# Reading the ArdR surface, one change at a time

Target, antirestriction protein ArdR from Pasteurellaceae (possibly one domain of it): MHKESYIRKAKAWLDNNPELKGAGFVKFFNGKIYGWSRELNPAIVWKDKPGTIALGSDLSIFIAKGGNYFYGAEYWEEIDWDDIEQL

Starting binder, a nanobody numbered straight along the chain rather than by an antibody scheme: QVQLQESGGGLVQAGGSLRLSCAASRSLDSFSSMNWYRQPPGMQRELVATIGKKGLTNYADSVKGRFTISRDRARNTVYLQMNSLKPEDTGVYYCNAMERRPATLRAIFYWGQGTQVTVSS

A model of the two together, with the target as the first chain:
């Protein structure tokens, strides 16, 4: 999924959830939005599956890595948009 | 404490250009990103342009091709070059710096006071 598609989907979602605009992260799994978080807290990263994309309000992007689908991810890593097009 | 000082706003006719500046009291590299927001009359504040620490830029669809965000690290200053201005670009433009806490990546925002841009038809 391309950069513009992530940004467009996040904007449309936030337009329907205007109280969440600003500081947080819109979270995607398999190209679909499933949630939002104000932060990417390592203490609870296991609640997200490896491969989750988190899009920040400044358009920074992070991916949940490590672990597995059943136990969840182990850490968040900042990535470039070029990397996300290869996912 | 971080201070952001905008300048360069004003009244301009449609089709004209303006360059906004934002001087930061702290190194630009200490922030995750520098951003421009705007608040049109009677509307919510919206993101206009962003430049990340690594230099990645992005723009709202309504300004793509017309606005350019840039920075001068030596002067701790961020710019917004606004070309082909339209009346709908009218609003208060805010400089914003975003810093992230190291462990949780929770955003901390610092805001300038805003500078008025008015585009007459």
């Amino acid at each position: 999924m391309h950069k513009e598609s992530y940004i467009r989907k996040a904007k449309a979602w936030l337009d329907n959830n205007p109280e969440l605009k600003g500081a947080g992260f819109v979270k995607f799994f398999n190209g679909k939005i499933y949630g939002w978080s104000r932060e990417l807290n390592p203490a609870i990263v296991w609640k997200d599956k490896p491969g989750t994309i988190a899009l920040g309000s400044d358009l920074s992007i992070f991916i949940a890595k490590g672990g597995n689908y059943f136990y969840g991810a182990e850490y968040w890593e900042e990535i470039d948009w070029d990397d996300i097009e290869q996912l | 404490q971080v201070q952001l000082q905008e300048s360069g706003g004003g009244l301009v006719q449609a089709g004209g250009s303006l360059r906004l500046s934002c001087a930061a009291s702290r190194s630009l590299d200490s922030f995750s990103s520098m951003n421009w927001y705007r608040q049109p009359p009677g509307m919510q504040r919206e993101l206009v342009a962003t430049i990340g620490k690594k230099g990645l830029t992005n723009y709202a669809d309504s300004v793509k091709g017309r606005f350019t965000i840039s920075r001068d690290r030596a002067r701790n200053t961020v710019y917004l070059q606004m070309n082909s201005l339209k009346p709908e670009d009218t609003g208060v433009y805010y400089c914003n710096a975003m810093e992230r806490r190291p462990a949780t990546l929770r955003a901390i925002f610092y805001w300038g006071q805003g500078t008025q841009v008015t585009v007459s038809s």

Every structure and every binding outcome below is computed; nothing here has been measured.

## R106F

Arg106 sits in the binder's CDR3. In the starting design, the first incumbent, it packs against the target's Arg38 and Glu39 and forms a salt bridge with Glu39, although Arg38 brings a like charge close by. The change puts phenylalanine here. Is it true that R106F would leave binding to the target unaffected?

Result: No, predicted binding drops, and by a large margin. The model no longer settles on a trustworthy pose, so there are no new contacts to read. Phenylalanine has no charge to pair with Glu39, which may be part of the cost. The incumbent stays as it is.

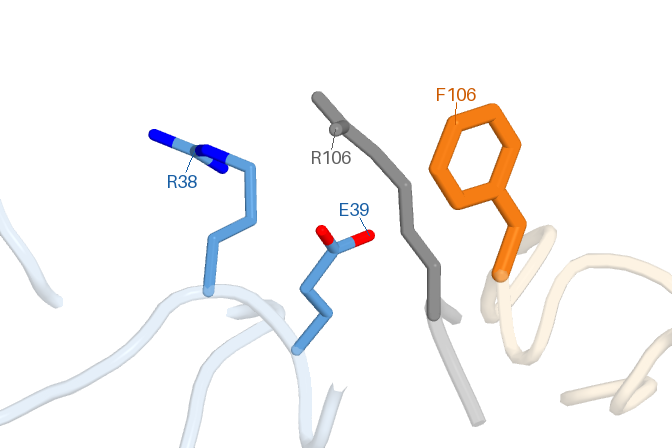
Close-up of R106F laid onto the earlier design's pose, with the old side chain gray, the new one orange, and the target's Arg38 and Glu39 blue. Each close-up shows one of several predicted models, with close polar atoms joined by dashes; the text counts only contacts that most of the models share.

## N35A

Asn35 lies in CDR1 and makes no steady contact with the target. The change trims it to alanine, which is smaller and non-polar. May I ask you to tell me whether the N35A variant binds the target less or more avidly than the incumbent?

Result: More avidly, by prediction. Ala35 does not touch the target steadily either. Elsewhere, the binder's Ser32 now packs on the target's Asp58, while Arg106 loses its salt bridge with Glu39. These contacts do not clearly explain the gain, though they suggest that the salt bridge is not indispensable. N35A is carried forward into the new incumbent.

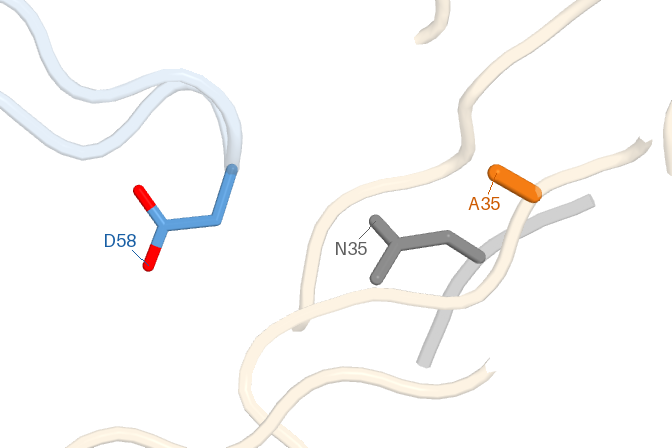
Close-up of N35A, with the target's Asp58 drawn.

## F109Y

Phe109, in CDR3, packs on Gly22 and Ala23 in a loop of the target. Tyrosine keeps the aromatic ring and adds a hydroxyl group. Would the F109Y variant outcompete the incumbent for the target?

Result: Plausibly not; it is predicted to lose. Yet Tyr109 still packs on Ala23 and its side chain gains a hydrogen bond to that residue's backbone, as does the side chain of the binder's Arg100. Contact with Gly22 is no longer listed. The added bonds do not explain the poorer outcome; perhaps the polar hydroxyl suits this spot badly. The incumbent keeps Phe109.

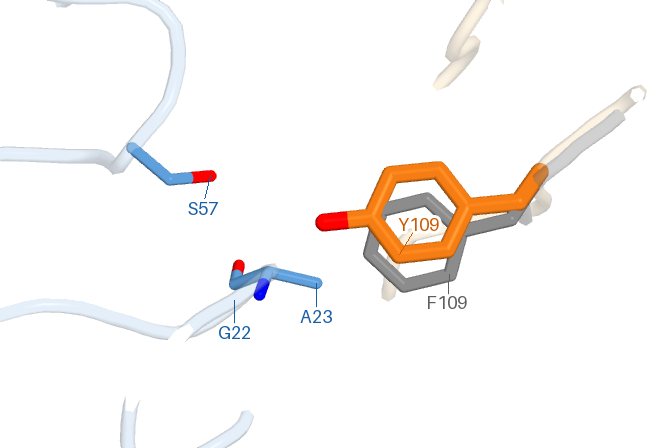
Close-up of F109Y, with the target's Gly22, Ala23 and Ser57 drawn.

## S32T

Ser32, in CDR1, packs on the target's loop residue Asp58. Threonine also carries a hydroxyl but adds a methyl group. Would you please tell me where the S32T variant stands relative to the incumbent in terms of binding the target?

Result: Behind the incumbent, in the model's estimate. Thr32 still packs on Asp58 and even forms a hydrogen bond with it, so the listed contacts look no poorer. The extra bulk may fit less comfortably here, but the contacts do not show that directly. Ser32 stays.

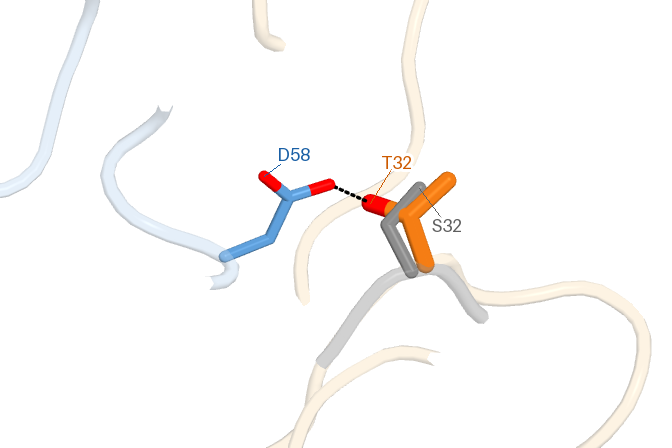
Close-up of S32T, with the target's Asp58 drawn.

## L105W

Leu105, in CDR3, packs against three non-polar target residues: Phe25 and Phe62 in strands, and Leu40 in a loop. Tryptophan is also largely non-polar, but much bigger. Is it true that L105W would leave binding to the target unaffected?

Result: No, predicted binding falls sharply. No reliable placement emerges for the variant, so its contacts cannot be described. Since the surroundings are non-polar, the likelier problem is size: tryptophan may be too bulky for the space that leucine fills. The incumbent keeps Leu105.

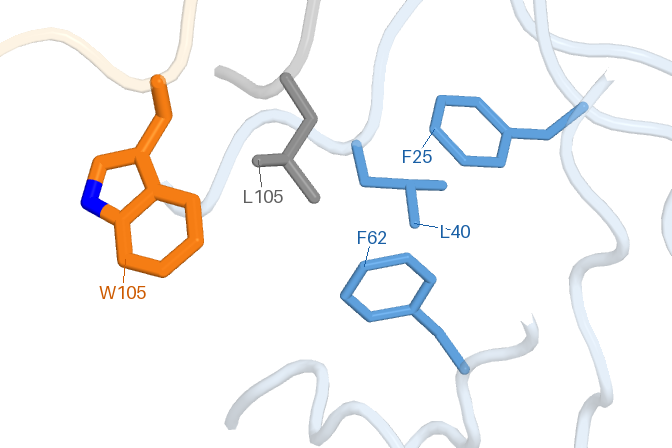
Close-up of L105W laid onto the earlier design's pose, with the target's Phe25, Leu40 and Phe62 drawn.

## R106P

Position 106 returns, now in the incumbent carrying N35A. Here Arg106 packs on the target's Arg38, still with like charges close together, and no longer has its salt bridge with Glu39. The change replaces it with proline, which is uncharged, shorter and more rigid. May I ask you to tell me whether the R106P variant binds the target less or more avidly than the incumbent?

Result: Far less avidly, as modelled. The prediction gives no dependable pose. Phenylalanine and proline differ greatly, but both remove arginine's long, charged side chain, so that loss may matter even without the salt bridge. Arg106 stays in the incumbent.

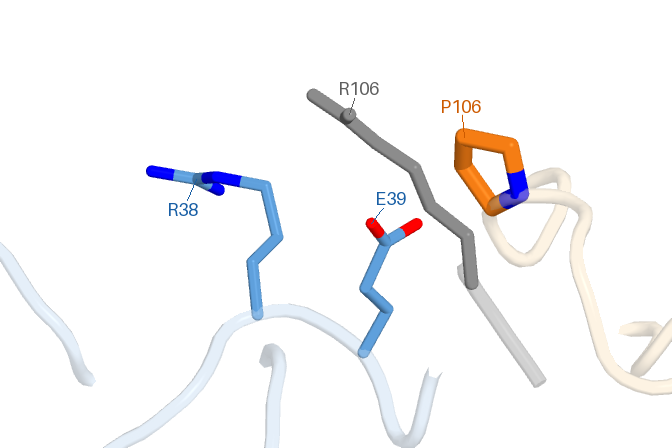
Close-up of R106P laid onto the earlier design's pose, with the target's Arg38 and Glu39 drawn.

## G52N

Gly52, in CDR2, has no side chain beyond a hydrogen and only grazes the target's Asp58 and Leu59. Asparagine brings a polar side chain that can form hydrogen bonds. Would the G52N variant outcompete the incumbent for the target?

Result: Plausibly not; the two are predicted to be about even. Asn52 packs on Asp58, and its side chain forms a hydrogen bond to that residue's backbone. Meanwhile Ser32 and Ser33 lose their packing on Asp58, and Leu56 loses its packing on the target's Lys3. The new contacts may simply be offset by the lost ones. The incumbent keeps Gly52.

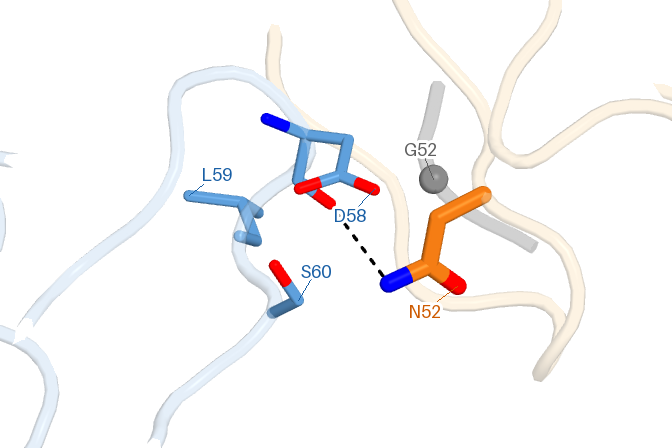
Close-up of G52N, with the target's Asp58, Leu59 and Ser60 drawn.

## S33T

Ser33, next to Ser32 in CDR1, also packs on the target's Asp58. Threonine again keeps the hydroxyl and adds a methyl group. Would you please tell me where the S33T variant stands relative to the incumbent in terms of binding the target?

Result: Far behind the incumbent, by prediction. The model loses confidence in how the binder sits, leaving no contacts to compare. The hydroxyl is retained, so the added bulk is the natural suspect. Ser33 stays.

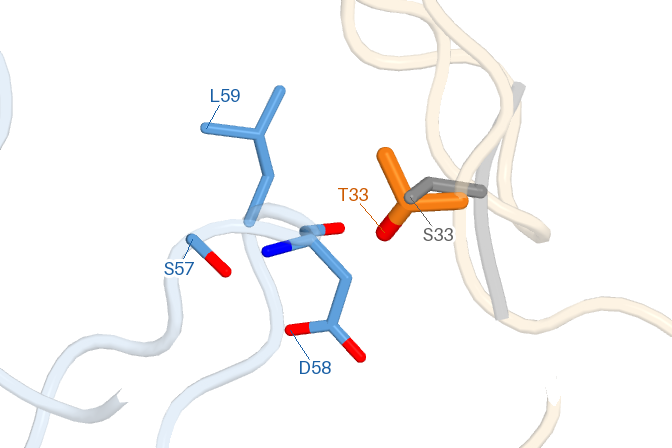
Close-up of S33T laid onto the earlier design's pose, with the target's Ser57, Asp58 and Leu59 drawn.

## L105I

Leu105 still packs on the target's Phe25, Leu40 and Phe62. Isoleucine has the same atoms as leucine and is just as non-polar, but it branches closer to the backbone. Is it true that L105I would leave binding to the target unaffected?

Result: No, predicted binding drops steeply. Again the model offers no pose worth trusting. Size and polarity barely change, so the shape of the side chain may matter here; tryptophan, too, has a different shape from leucine. The incumbent keeps Leu105.

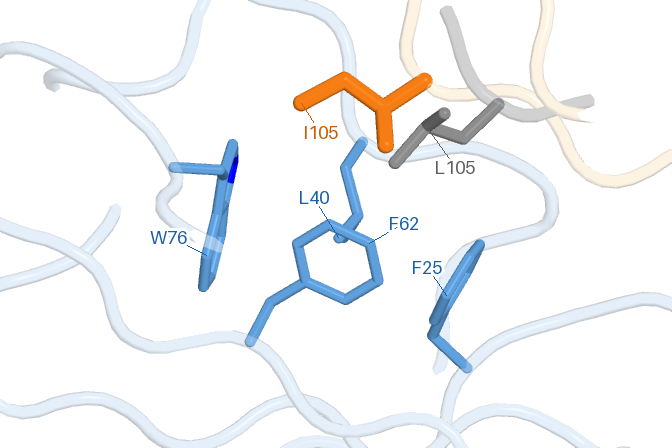
Close-up of L105I, with the target's Phe25, Leu40, Phe62 and Trp76 drawn.

## T104P

Thr104, in CDR3, packs on the target's Glu39, and its backbone hydrogen-bonds with the backbone of Leu40. Proline is rigid and lacks the backbone N–H that other residues have. May I ask you to tell me whether the T104P variant binds the target less or more avidly than the incumbent?

Result: Far less avidly, in the computed ranking. No well-defined pose survives. Proline's altered backbone may be incompatible with the pairing to Leu40, although the missing pose prevents a direct check. Thr104 stays.

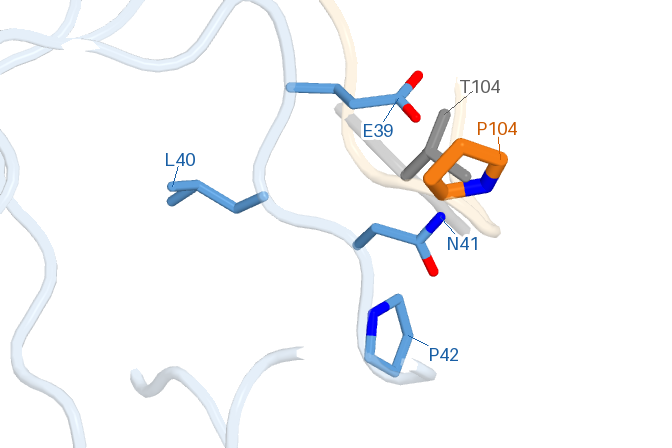
Close-up of T104P, with the target's Glu39, Leu40, Asn41 and Pro42 drawn.

## T50I

Thr50, in CDR2, makes only slight contact with the target's Ser57 in the incumbent. Isoleucine is larger and fully non-polar. Would the T50I variant outcompete the incumbent for the target?

Result: Yes, plausibly it would, according to the prediction. Ile50 now packs on the target's strand residue Leu59. A non-polar side chain meeting another is a reasonable source of the gain. The incumbent now carries N35A and T50I.

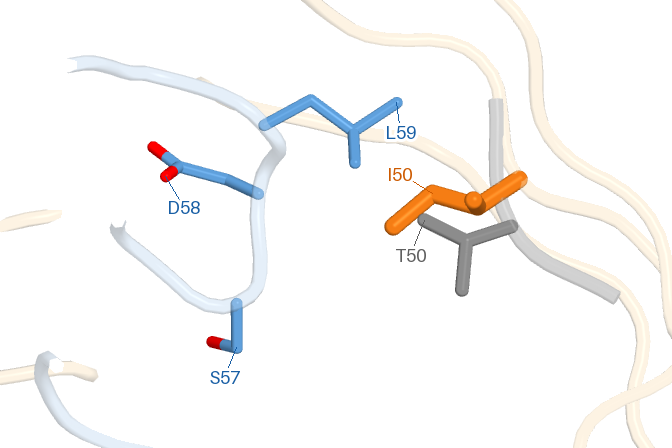
Close-up of T50I, with the target's Ser57, Asp58 and Leu59 drawn.

## T57P

Thr57, also in CDR2, makes only light contact with the target's Leu59. Proline removes the hydroxyl and stiffens the chain. Would you please tell me where the T57P variant stands relative to the incumbent in terms of binding the target?

Result: Behind the incumbent, as predicted. Pro57 touches Leu59 as lightly as Thr57 did, but Ile50 loses its packing on that residue. Proline's rigidity may disturb the neighboring part of the loop. Thr57 stays.

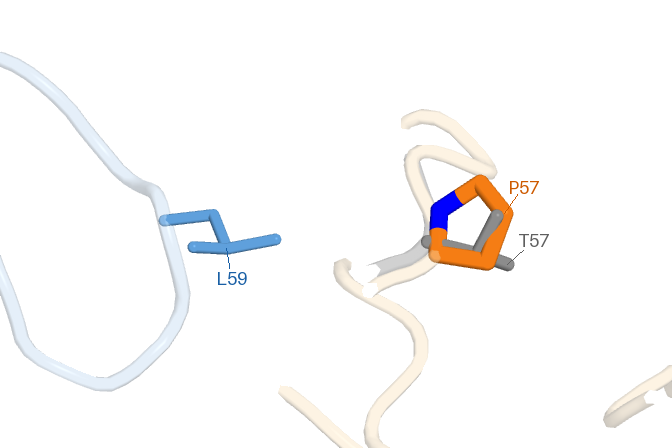
Close-up of T57P, with the target's Leu59 drawn.

## T104V

In the current incumbent, Thr104 packs on the target's Glu39 and Asn41 and keeps its backbone-to-backbone hydrogen bond with Leu40. Valine is close to threonine in size but has a methyl group in place of the hydroxyl. Is it true that T104V would leave binding to the target unaffected?

Result: No, predicted binding drops heavily. The variant has no credible pose. Valine could in principle keep the backbone bond, so the missing hydroxyl may matter beside polar Glu39 and Asn41. The incumbent keeps Thr104.

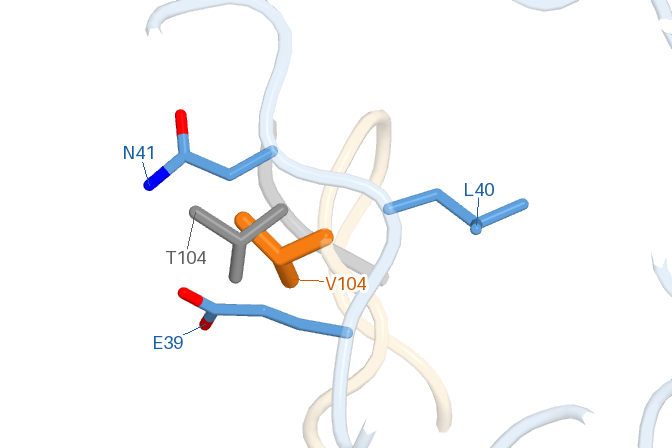
Close-up of T104V laid onto the earlier design's pose, with the target's Glu39, Leu40 and Asn41 drawn.

## M98R

Met98, in CDR3, packs on the target's Asp58. Arginine is long and positively charged, whereas Asp58 is negative. May I ask you to tell me whether the M98R variant binds the target less or more avidly than the incumbent?

Result: Far less avidly, by the model's reckoning. It cannot place the variant with confidence. Opposite charge is evidently not enough in this prediction; the site may favor methionine's uncharged, flexible side chain. Met98 stays.

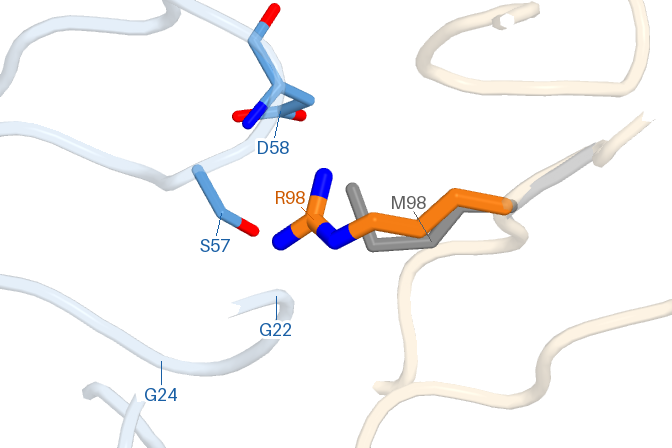
Close-up of M98R laid onto the earlier design's pose, with the target's Gly22, Gly24, Ser57 and Asp58 drawn.

## G52N, a second time

The same change returns in a different setting, since the incumbent now has Ile50. Gly52 makes only faint contact with the target's Asp58. Would the G52N variant outcompete the incumbent for the target?

Result: Yes, plausibly; it is predicted to bind better. Asn52's side chain again forms a hydrogen bond to the backbone of Asp58. Ile50 and Leu56, however, lose their packing on Leu59. The new bond may outweigh those losses, but the contacts do not settle why the change fares better here than before. The incumbent now carries N35A, T50I and G52N.

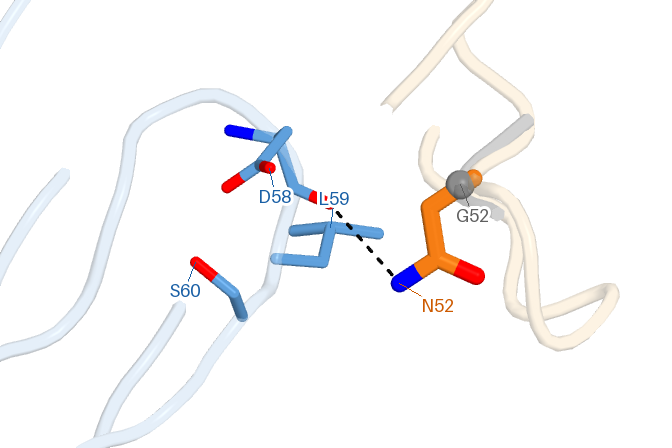
Close-up of G52N in the design carrying Ile50, with the target's Asp58, Leu59 and Ser60 drawn.

## F109L

Phe109 packs on the target's Gly22 and Ala23. Leucine stays non-polar but is smaller and has no aromatic ring. Would you please tell me where the F109L variant stands relative to the incumbent in terms of binding the target?

Result: Ahead of the incumbent, by prediction. Leu109 itself makes less contact, only grazing Gly22, while Ile50 regains its packing on Leu59. The benefit may therefore arise away from position 109, though the contacts cannot prove it. F109L is carried forward.

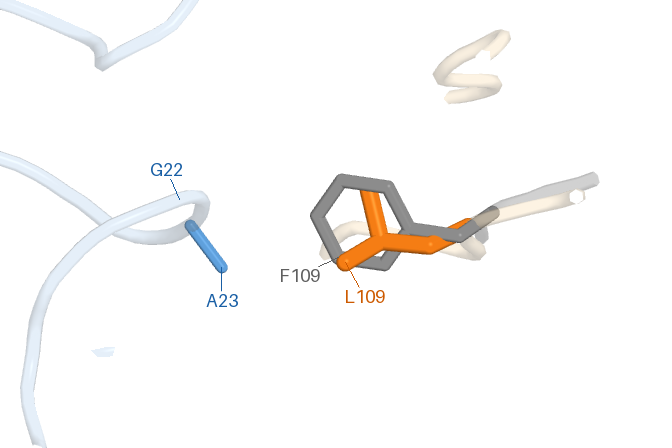
Close-up of F109L, with the target's Gly22 and Ala23 drawn.

## The final design

The overall best design carries N35A, T50I, G52N and F109L, and is predicted to bind far better than the starting binder: QVQLQESGGGLVQAGGSLRLSCAASRSLDSFSSMAWYRQPPGMQRELVAIINKKGLTNYADSVKGRFTISRDRARNTVYLQMNSLKPEDTGVYYCNAMERRPATLRAILYWGQGTQVTVSS

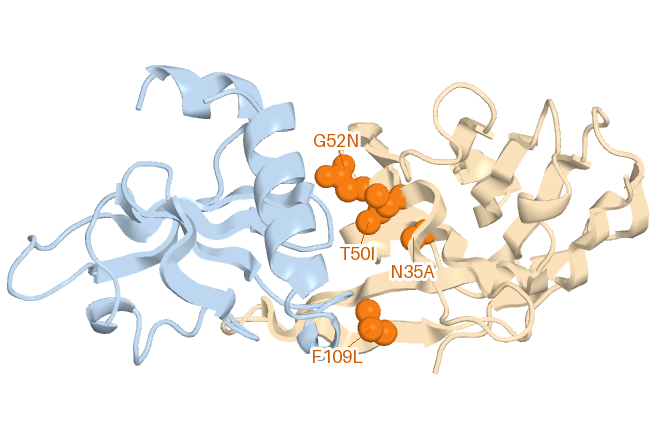
The whole final complex, with the target pale blue, the binder pale orange, and the side chains that differ from the start shown as orange spheres.

## What this target wants from a binder

The predictions favor a non-polar anchor at binder position 105, where leucine meets the target's Phe25, Leu40 and Phe62. Neither tryptophan nor isoleucine substitutes for it, so non-polar character alone is not enough.

Around the target's Asp58, they favor small serines at 32 and 33, methionine at 98, and Arg100, which forms a salt bridge with Asp58. Adding bulk at either serine is disfavored, as is a second arginine at 98. Asparagine at 52 can bond to Asp58's backbone, but its predicted benefit appears only once Ile50 is present. Ile50 itself suits non-polar Leu59.

Along the target's Arg38–Leu40 stretch, the predictions favor keeping Thr104 and Arg106. Proline fails at both, and so do valine at 104 and phenylalanine at 106. Proline at 57 also looks unhelpful.

Position 109 tolerates a smaller non-polar side chain better than a tyrosine, and alanine is favored at 35 for reasons the contacts leave open. In the final model, Lys54 also forms salt bridges with the target's Glu78 and Asp80, a sensible charge match that no variant tests. The broader lesson is to protect the anchors, match polarity and shape together, and not assume that an added hydrogen bond means better binding.